Target: YdhG-like domain-containing protein

Target sequence: MRSAARPKALVAAWFDFLTPGQRPTCEALQAAIRNAAPDVMEAVKWGNLVFSVHDVVFAAIVPHKAHANLQIFNGSQLPPGLPPLDGVGRGPRTLRCRFTQPVDRVAVEMVISASAALARRLGQSRPPRGGGFFSSSEGSPDSM

Starting binder sequence: DKIAEKFFKKYDANEEVQKVAYNLIEKDKIAFGIEKVSEDRIEWLVRFALFIYNRFNGELYELQ

Co-folded model of the target and the binder:
């Protein structure tokens, strides 16, 4: 059995570190993401809570002073008809979640379901990669 | 970065924490395609690096 001794501990520490303003919104986002993509893997990367399926990173929760951003790394490739997301071009798309408003769980789940489905297709069509070997010379987007 | 140095002094961050925080700031730029990280975000990253350093007895490998 592979030991992932630090990822769960780091995720717990990440939530412990959040301010009381940040924590409820980030918890609601995590719950909605887990509900929409039960196969998701979580890790703390770059100071953020990052989500992947089949070794394809597709989303992150990025806390700020008065809001948290749900970043959708493959957001430029999502199908039409989803709740509006901020962003243009080939960059990521963002759903801004202000702490003064409840998280729109339906909107989050719709976006995450679509993003995770896309990420699964990419991960299934690629050779398996053991570990978090992140190479700019392999896989599609070092430009994410 | 002069903004990061302000927070290293404010929070008495040692050299190991400083190196990790600079790396986090640079990875934030790369991950989100931005040239500049806001002051509030820099402070958050410095505080987070220090918090993890203290929580895990100086082990920062997951932040690198």
């Amino acid at each position: 059995m592979r030991s992932a001794a630090r990822p769960k501990a780091l995720v717990a520490a990440w939530f412990d570190f959040l301010t009381p303003g940040q924590r409820p919104t980030c918890e609601a986002l995590q719950a909605a993401i887990r509900n929409a993509a039960p196969d998701v893997m979580e890790a703390v990367k770059w100071g953020n809570l990052v989500f992947s399926v089949h070794d394809v990173v597709f989303a992150a929760i990025v806390p700020h002073k008065a809001h948290a951003n749900l970043q959708i790394f493959n957001g430029s490739q999502l199908p039409p008809g989803l709740p509006p997301l901020d962003g243009v071009g080939r960059g990521p798309r963002t759903l801004r979640c202000r702490f003064t408003q409840p998280v729109d769980r339906v909107a989050v789940e719709m976006v995450i379901s679509a993003s995770a489905a896309l990420a699964r297709r990419l991960g299934q069509s690629r050779p398996p990669r053991g570990g978090g070997f992140f190479s700019s010379s392999e896989g599609s987007p070092d430009s994410m | 970065d002069k903004i990061a140095e302000k927070f290293f002094k404010k929070y008495d961050a040692n050299e190991e924490v400083q190196k990790v925080a600079y790396n986090l700031i640079e990875k934030d730029k790369i991950a989100f395609g931005i040239e500049k990280v806001s002051e509030d975000r820099i402070e958050w990253l410095v505080r987070f690096a220090l918090f993890i350093y203290n929580r895990f007895n100086g082990e920062l490998y997951e932040l690198q």

All structures and effects on binding described here are computed predictions, not laboratory measurements.

## Round 1

Problem: How does the binder fare with Leu24→Met + Phe48→Val + Phe56→Ile, across helices 2 and 3?

Solution: It underperforms the starting baseline in silico and cannot be placed reliably. Originally, Leu24 grazes target Trp46, Phe48 meets target Trp14, Phe17, Val44 and Gly47, and Phe56 meets target Arg6, Ala9 and Ala13. Lost aromatic packing may matter, but no edit is isolated.

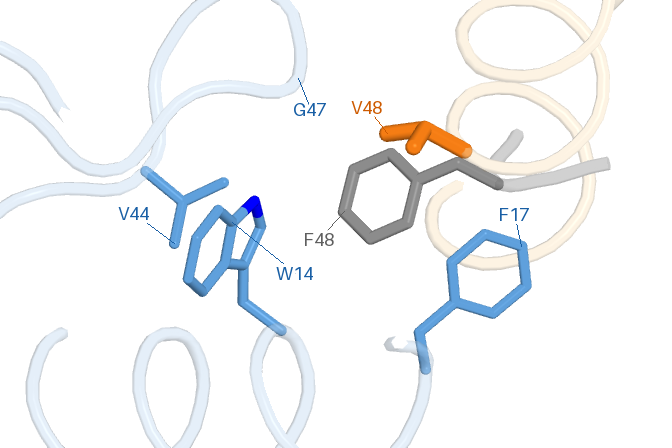
Phe48→Val near target Trp14, Phe17 and Val44, with the old side chain gray, the new orange and target residues blue. Throughout, dashed lines are the polar contacts of just the one model drawn; the text counts only contacts that most of the models share.

## Round 2

Problem: What does Ala31→Leu do in binder helix 2?

Solution: It outperforms in silico and becomes the baseline. Alanine touches target Trp46; leucine also reaches Phe73, plausibly burying more hydrophobic surface, although binder Glu62 loses its packing against target Arg6.

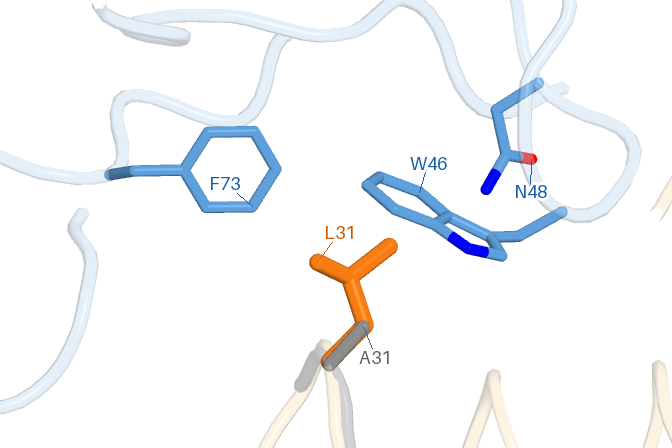
Ala31→Leu beside target Trp46 and Phe73.

## Round 3

Problem: What follows from Asp28→Gln + Lys36→Glu + Glu62→Asp, in the binder's helix 2 and loops?

Solution: The combination outperforms the baseline in silico and is kept. Asp28 only brushes target Trp46 and Asn48, whereas the longer, neutral Gln28 hydrogen-bonds to Asn48 and the Trp46 backbone. Position 36 makes no lasting contact either way. Position 62 moves from grazing target Val44 to packing against Leu10, and binder Asp40 loses its salt bridge to target Lys65. The new hydrogen bonds may help, but their contribution is not isolated.

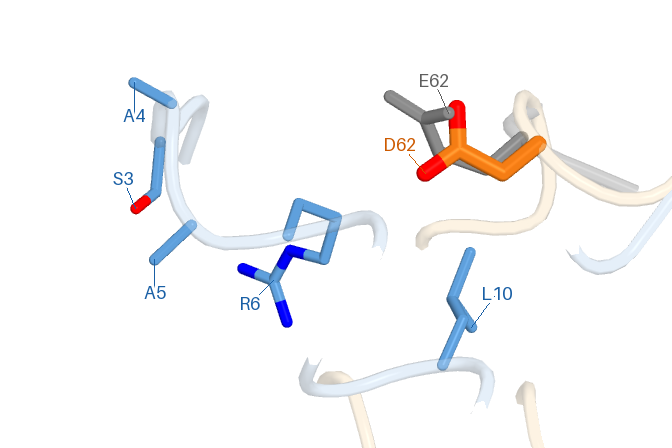
Glu62→Asp near target Arg6 and Leu10.

## Round 4

Problem: How does Arg41→Gln in binder helix 3 compare?

Solution: In silico, it underperforms. Arginine hydrogen-bonds to target Asn48 and the Pro63 backbone; glutamine bonds to His64 instead. That seems a poor trade, even with binder Asp40's salt bridge restored.

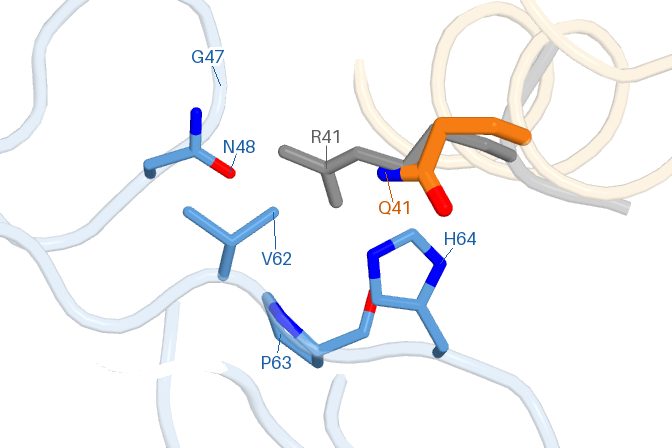
Arg41→Gln with target Asn48, Pro63 and His64.

## Round 5

Problem: What happens with Phe48→Val alone?

Solution: The design underperforms greatly in silico, with no dependable placement. Valine is probably too small to replace the ring among target Trp14, Phe17, Val44 and Gly47.

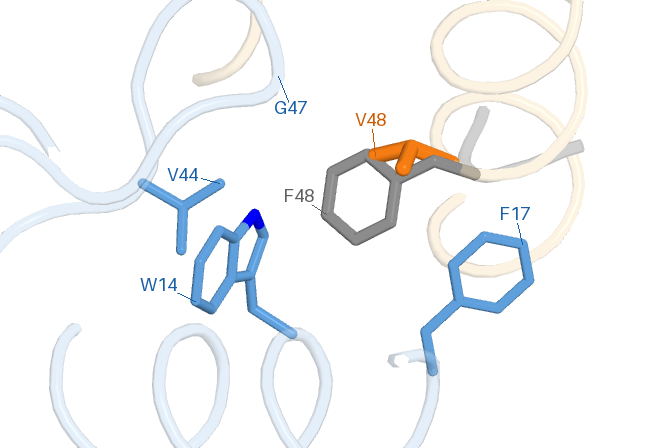
Phe48→Val among target Trp14, Phe17 and Val44.

## Round 6

Problem: What is the effect of Phe51→Ile in binder helix 3?

Solution: It underperforms by a wide margin in silico. Phenylalanine spans target Ala13 and Phe17, while isoleucine keeps only Phe17, suggesting that this helical surface needs a broad side chain.

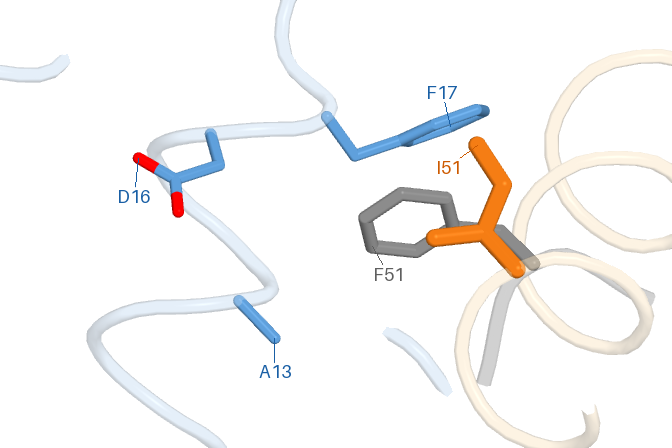
Phe51→Ile beside target Ala13 and Phe17.

## Round 7

Problem: How does the binder respond to Arg41→Met?

Solution: It underperforms in silico. Methionine lacks arginine's hydrogen-bond donors and merely skims target Val62, Pro63 and His64. Other losses may contribute: binder Gln28 lets go of target Asn48, and binder Trp44 of target Trp14 and Gln22.

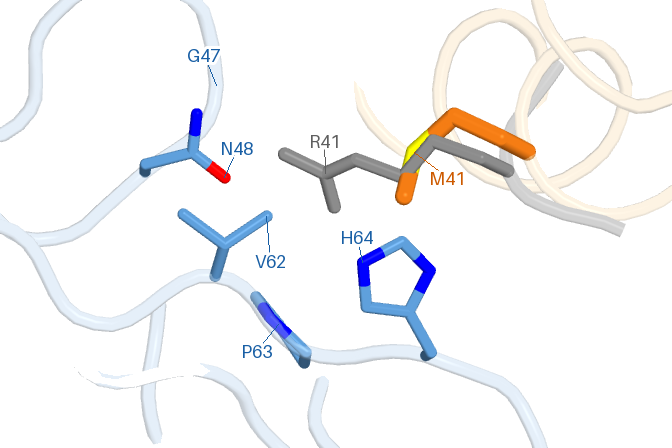
Arg41→Met near target Val62, Pro63 and His64.

## Round 8

Problem: What comes of Arg47→Trp in binder helix 3?

Solution: This variant underperforms the baseline in silico. Both side chains rest against target Phe17, so the contacts leave the result unexplained.

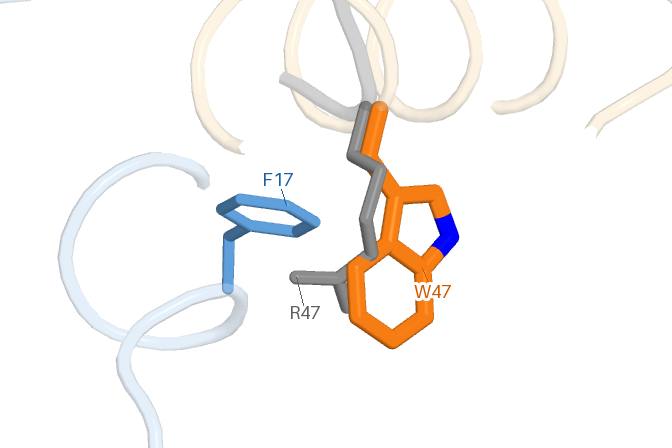
Arg47→Trp beside target Phe17.

## Round 9

Problem: Where does Phe32→Ile in binder helix 2 leave the design?

Solution: It roughly ties in silico, and the baseline stays. Phenylalanine packs against target Val62, Gln71 and Phe73; isoleucine only grazes the first two. A new contact between binder Asp62 and target Arg6 might compensate.

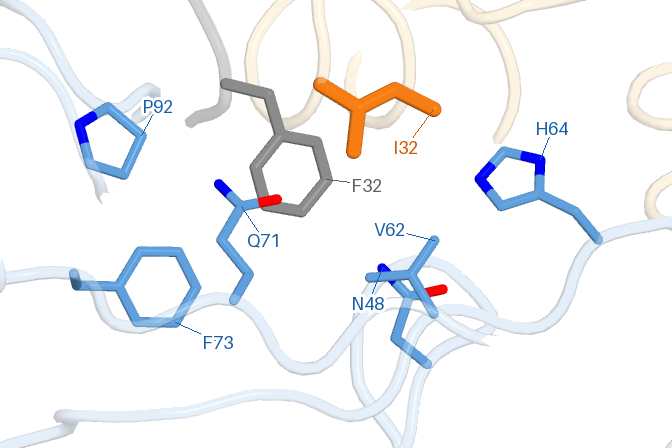
Phe32→Ile with target Val62, Gln71 and Phe73.

## Round 10

Problem: What does Phe48→Ala do to the binder?

Solution: In silico, it underperforms severely, and no trustworthy complex emerges. Like valine, alanine presumably leaves the space beside target Trp14 and Phe17 unfilled.

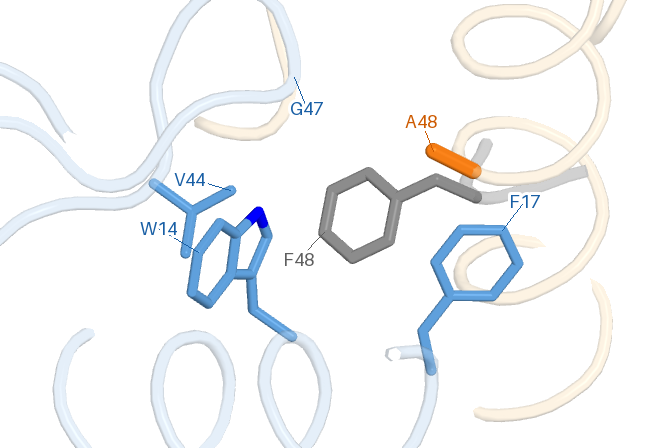
Phe48→Ala among target Trp14, Phe17 and Val44.

## Round 11

Problem: How does Phe32→Tyr + Asp40→Glu + Phe56→Leu, across binder helices 2 and 3, fare?

Solution: The set underperforms heavily in silico and has no reliable placement. In the baseline, Phe32 lies against target Val62, Gln71 and Phe73, Asp40 brushes target His64 and Lys65, and Phe56 covers target Ala9 and Ala13. Each edit is chemically modest, and none can be singled out.

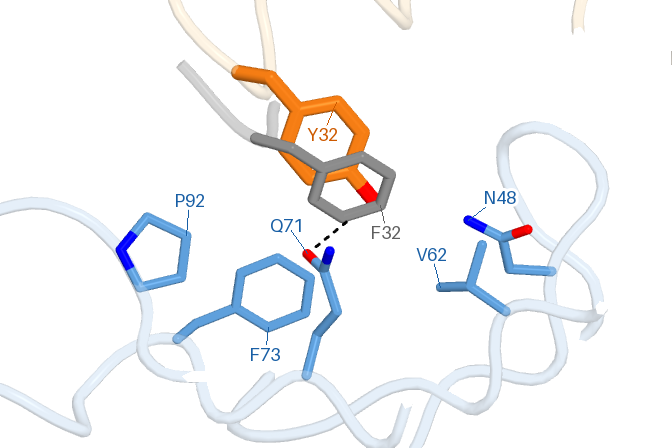
Phe32→Tyr near target Val62, Gln71 and Phe73.

## Round 12

Problem: What about Phe32→Gly + Arg41→Val + Glu59→Lys, in the binder's helices and tail?

Solution: Together they underperform sharply in silico, leaving the binding geometry uncertain. Glycine removes a packing ring, valine cannot make arginine's hydrogen bonds, and lysine reverses the charge that pairs with target Arg6. Any of these could contribute.

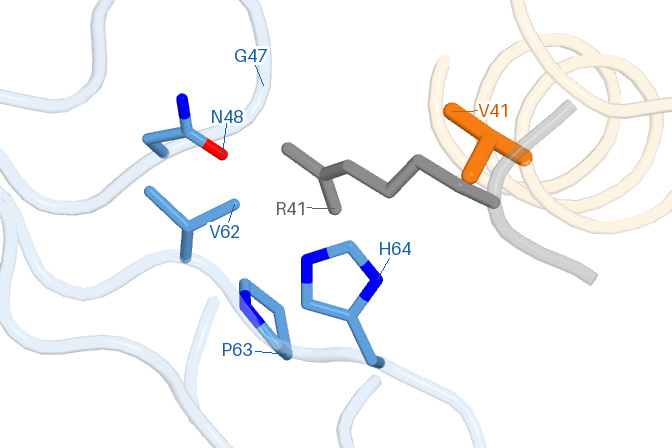
Arg41→Val near target Asn48, Pro63 and His64.

## Round 13

Problem: What results from Trp44→Phe in binder helix 3?

Solution: The edit outperforms in silico and joins the baseline. Tryptophan contacts target Trp14, Phe17 and Pro63 and hydrogen-bonds to Gln22; phenylalanine sits against Phe17, Leu18 and Pro63. Binder Asp40 gains a hydrogen bond to target His64 and binder Arg41 reaches target Val62, while binder Phe56 leaves target Ala9. The smaller ring may let the helix settle more favorably.

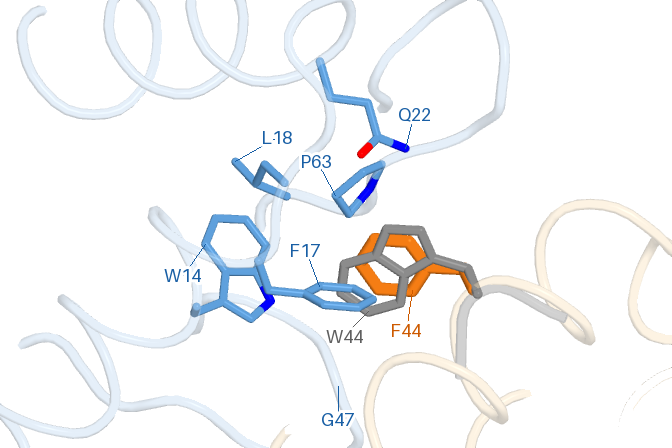
Trp44→Phe with target Phe17, Leu18, Gln22 and Pro63.

## Round 14

Problem: How does Arg41→Val + Phe56→Tyr + Asn57→Gly, in binder helix 3 and the following loop, compare?

Solution: It greatly underperforms the new baseline in silico. Val41 retains only packing against target His64, Tyr56 swaps packing against target Ala13 for glancing contacts with Ala9, Leu10 and Ala13, and position 57 has no stable contact before or after. Lost hydrogen bonds are one possible cause.

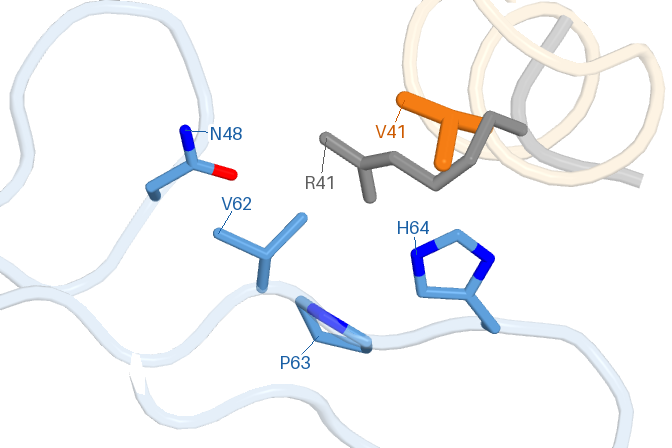
Arg41→Val beside target Asn48, Val62 and His64.

## Round 15

Problem: What does Arg41→Val do by itself?

Solution: Alone, it also underperforms greatly in silico. Valine touches target His64 but gives up Val62 and the bonds to Asn48 and Pro63. A new salt bridge from binder Asp62 to target Arg6 apparently cannot compensate.

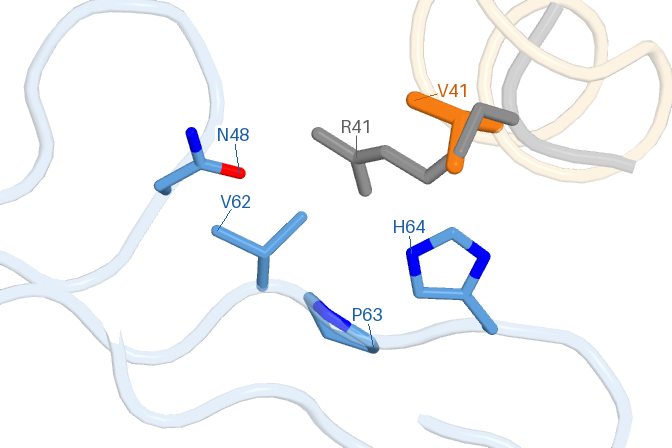
Arg41→Val with target Asn48, Pro63 and His64.

## Round 16

Problem: How does Arg41→Gln fare now that the binder carries Phe44?

Solution: It underperforms in silico, this time by far. Glutamine packs against and hydrogen-bonds to target His64 but misses arginine's other partners. Bonds from binder Gln28 to target Asn48 and binder Asp40 to target His64 also vanish, suggesting that arginine supports a wider polar network.

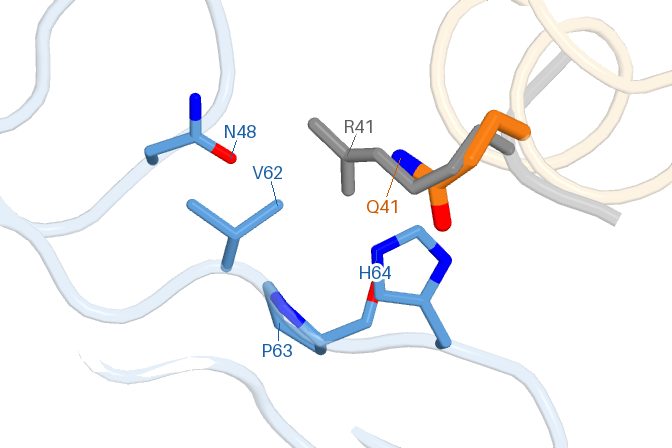
Arg41→Gln near target Asn48, Pro63 and His64.

## What the target wants

The best design carries Asp28→Gln + Ala31→Leu + Lys36→Glu + Trp44→Phe + Glu62→Asp. It far outperforms the start in silico, with a confidently predicted interface.

Final binder sequence: DKIAEKFFKKYDANEEVQKVAYNLIEKQKILFGIEEVSEDRIEFLVRFALFIYNRFNGELYDLQ

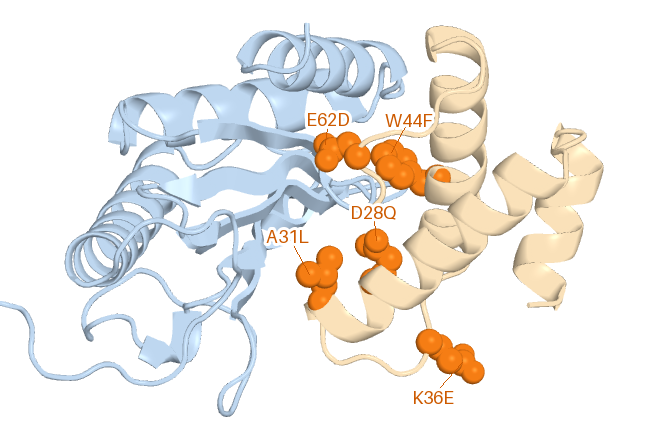
The final complex, with the target pale blue, the binder pale orange and changed side chains as orange spheres.

The predictions favor an aromatic face on binder helix 3 around target Phe17: full-sized rings at Phe48 and Phe51, and phenylalanine over tryptophan at 44. They also favor binder Arg41, whose long, hydrogen-bonding side chain reaches target Asn48 and the Pro63 backbone. Against target Trp46, they prefer leucine to alanine at binder position 31. Binder Gln28 adds hydrogen bonds nearby, though it is tested only in combination.

The edits to avoid, by these predictions, are shrinking binder Phe48, replacing Arg41 with glutamine, methionine or valine, and placing isoleucine at 51 or tryptophan at 47. Binder position 32 tolerates isoleucine, while the needs of positions 56 and 59 remain unresolved because neither is edited alone.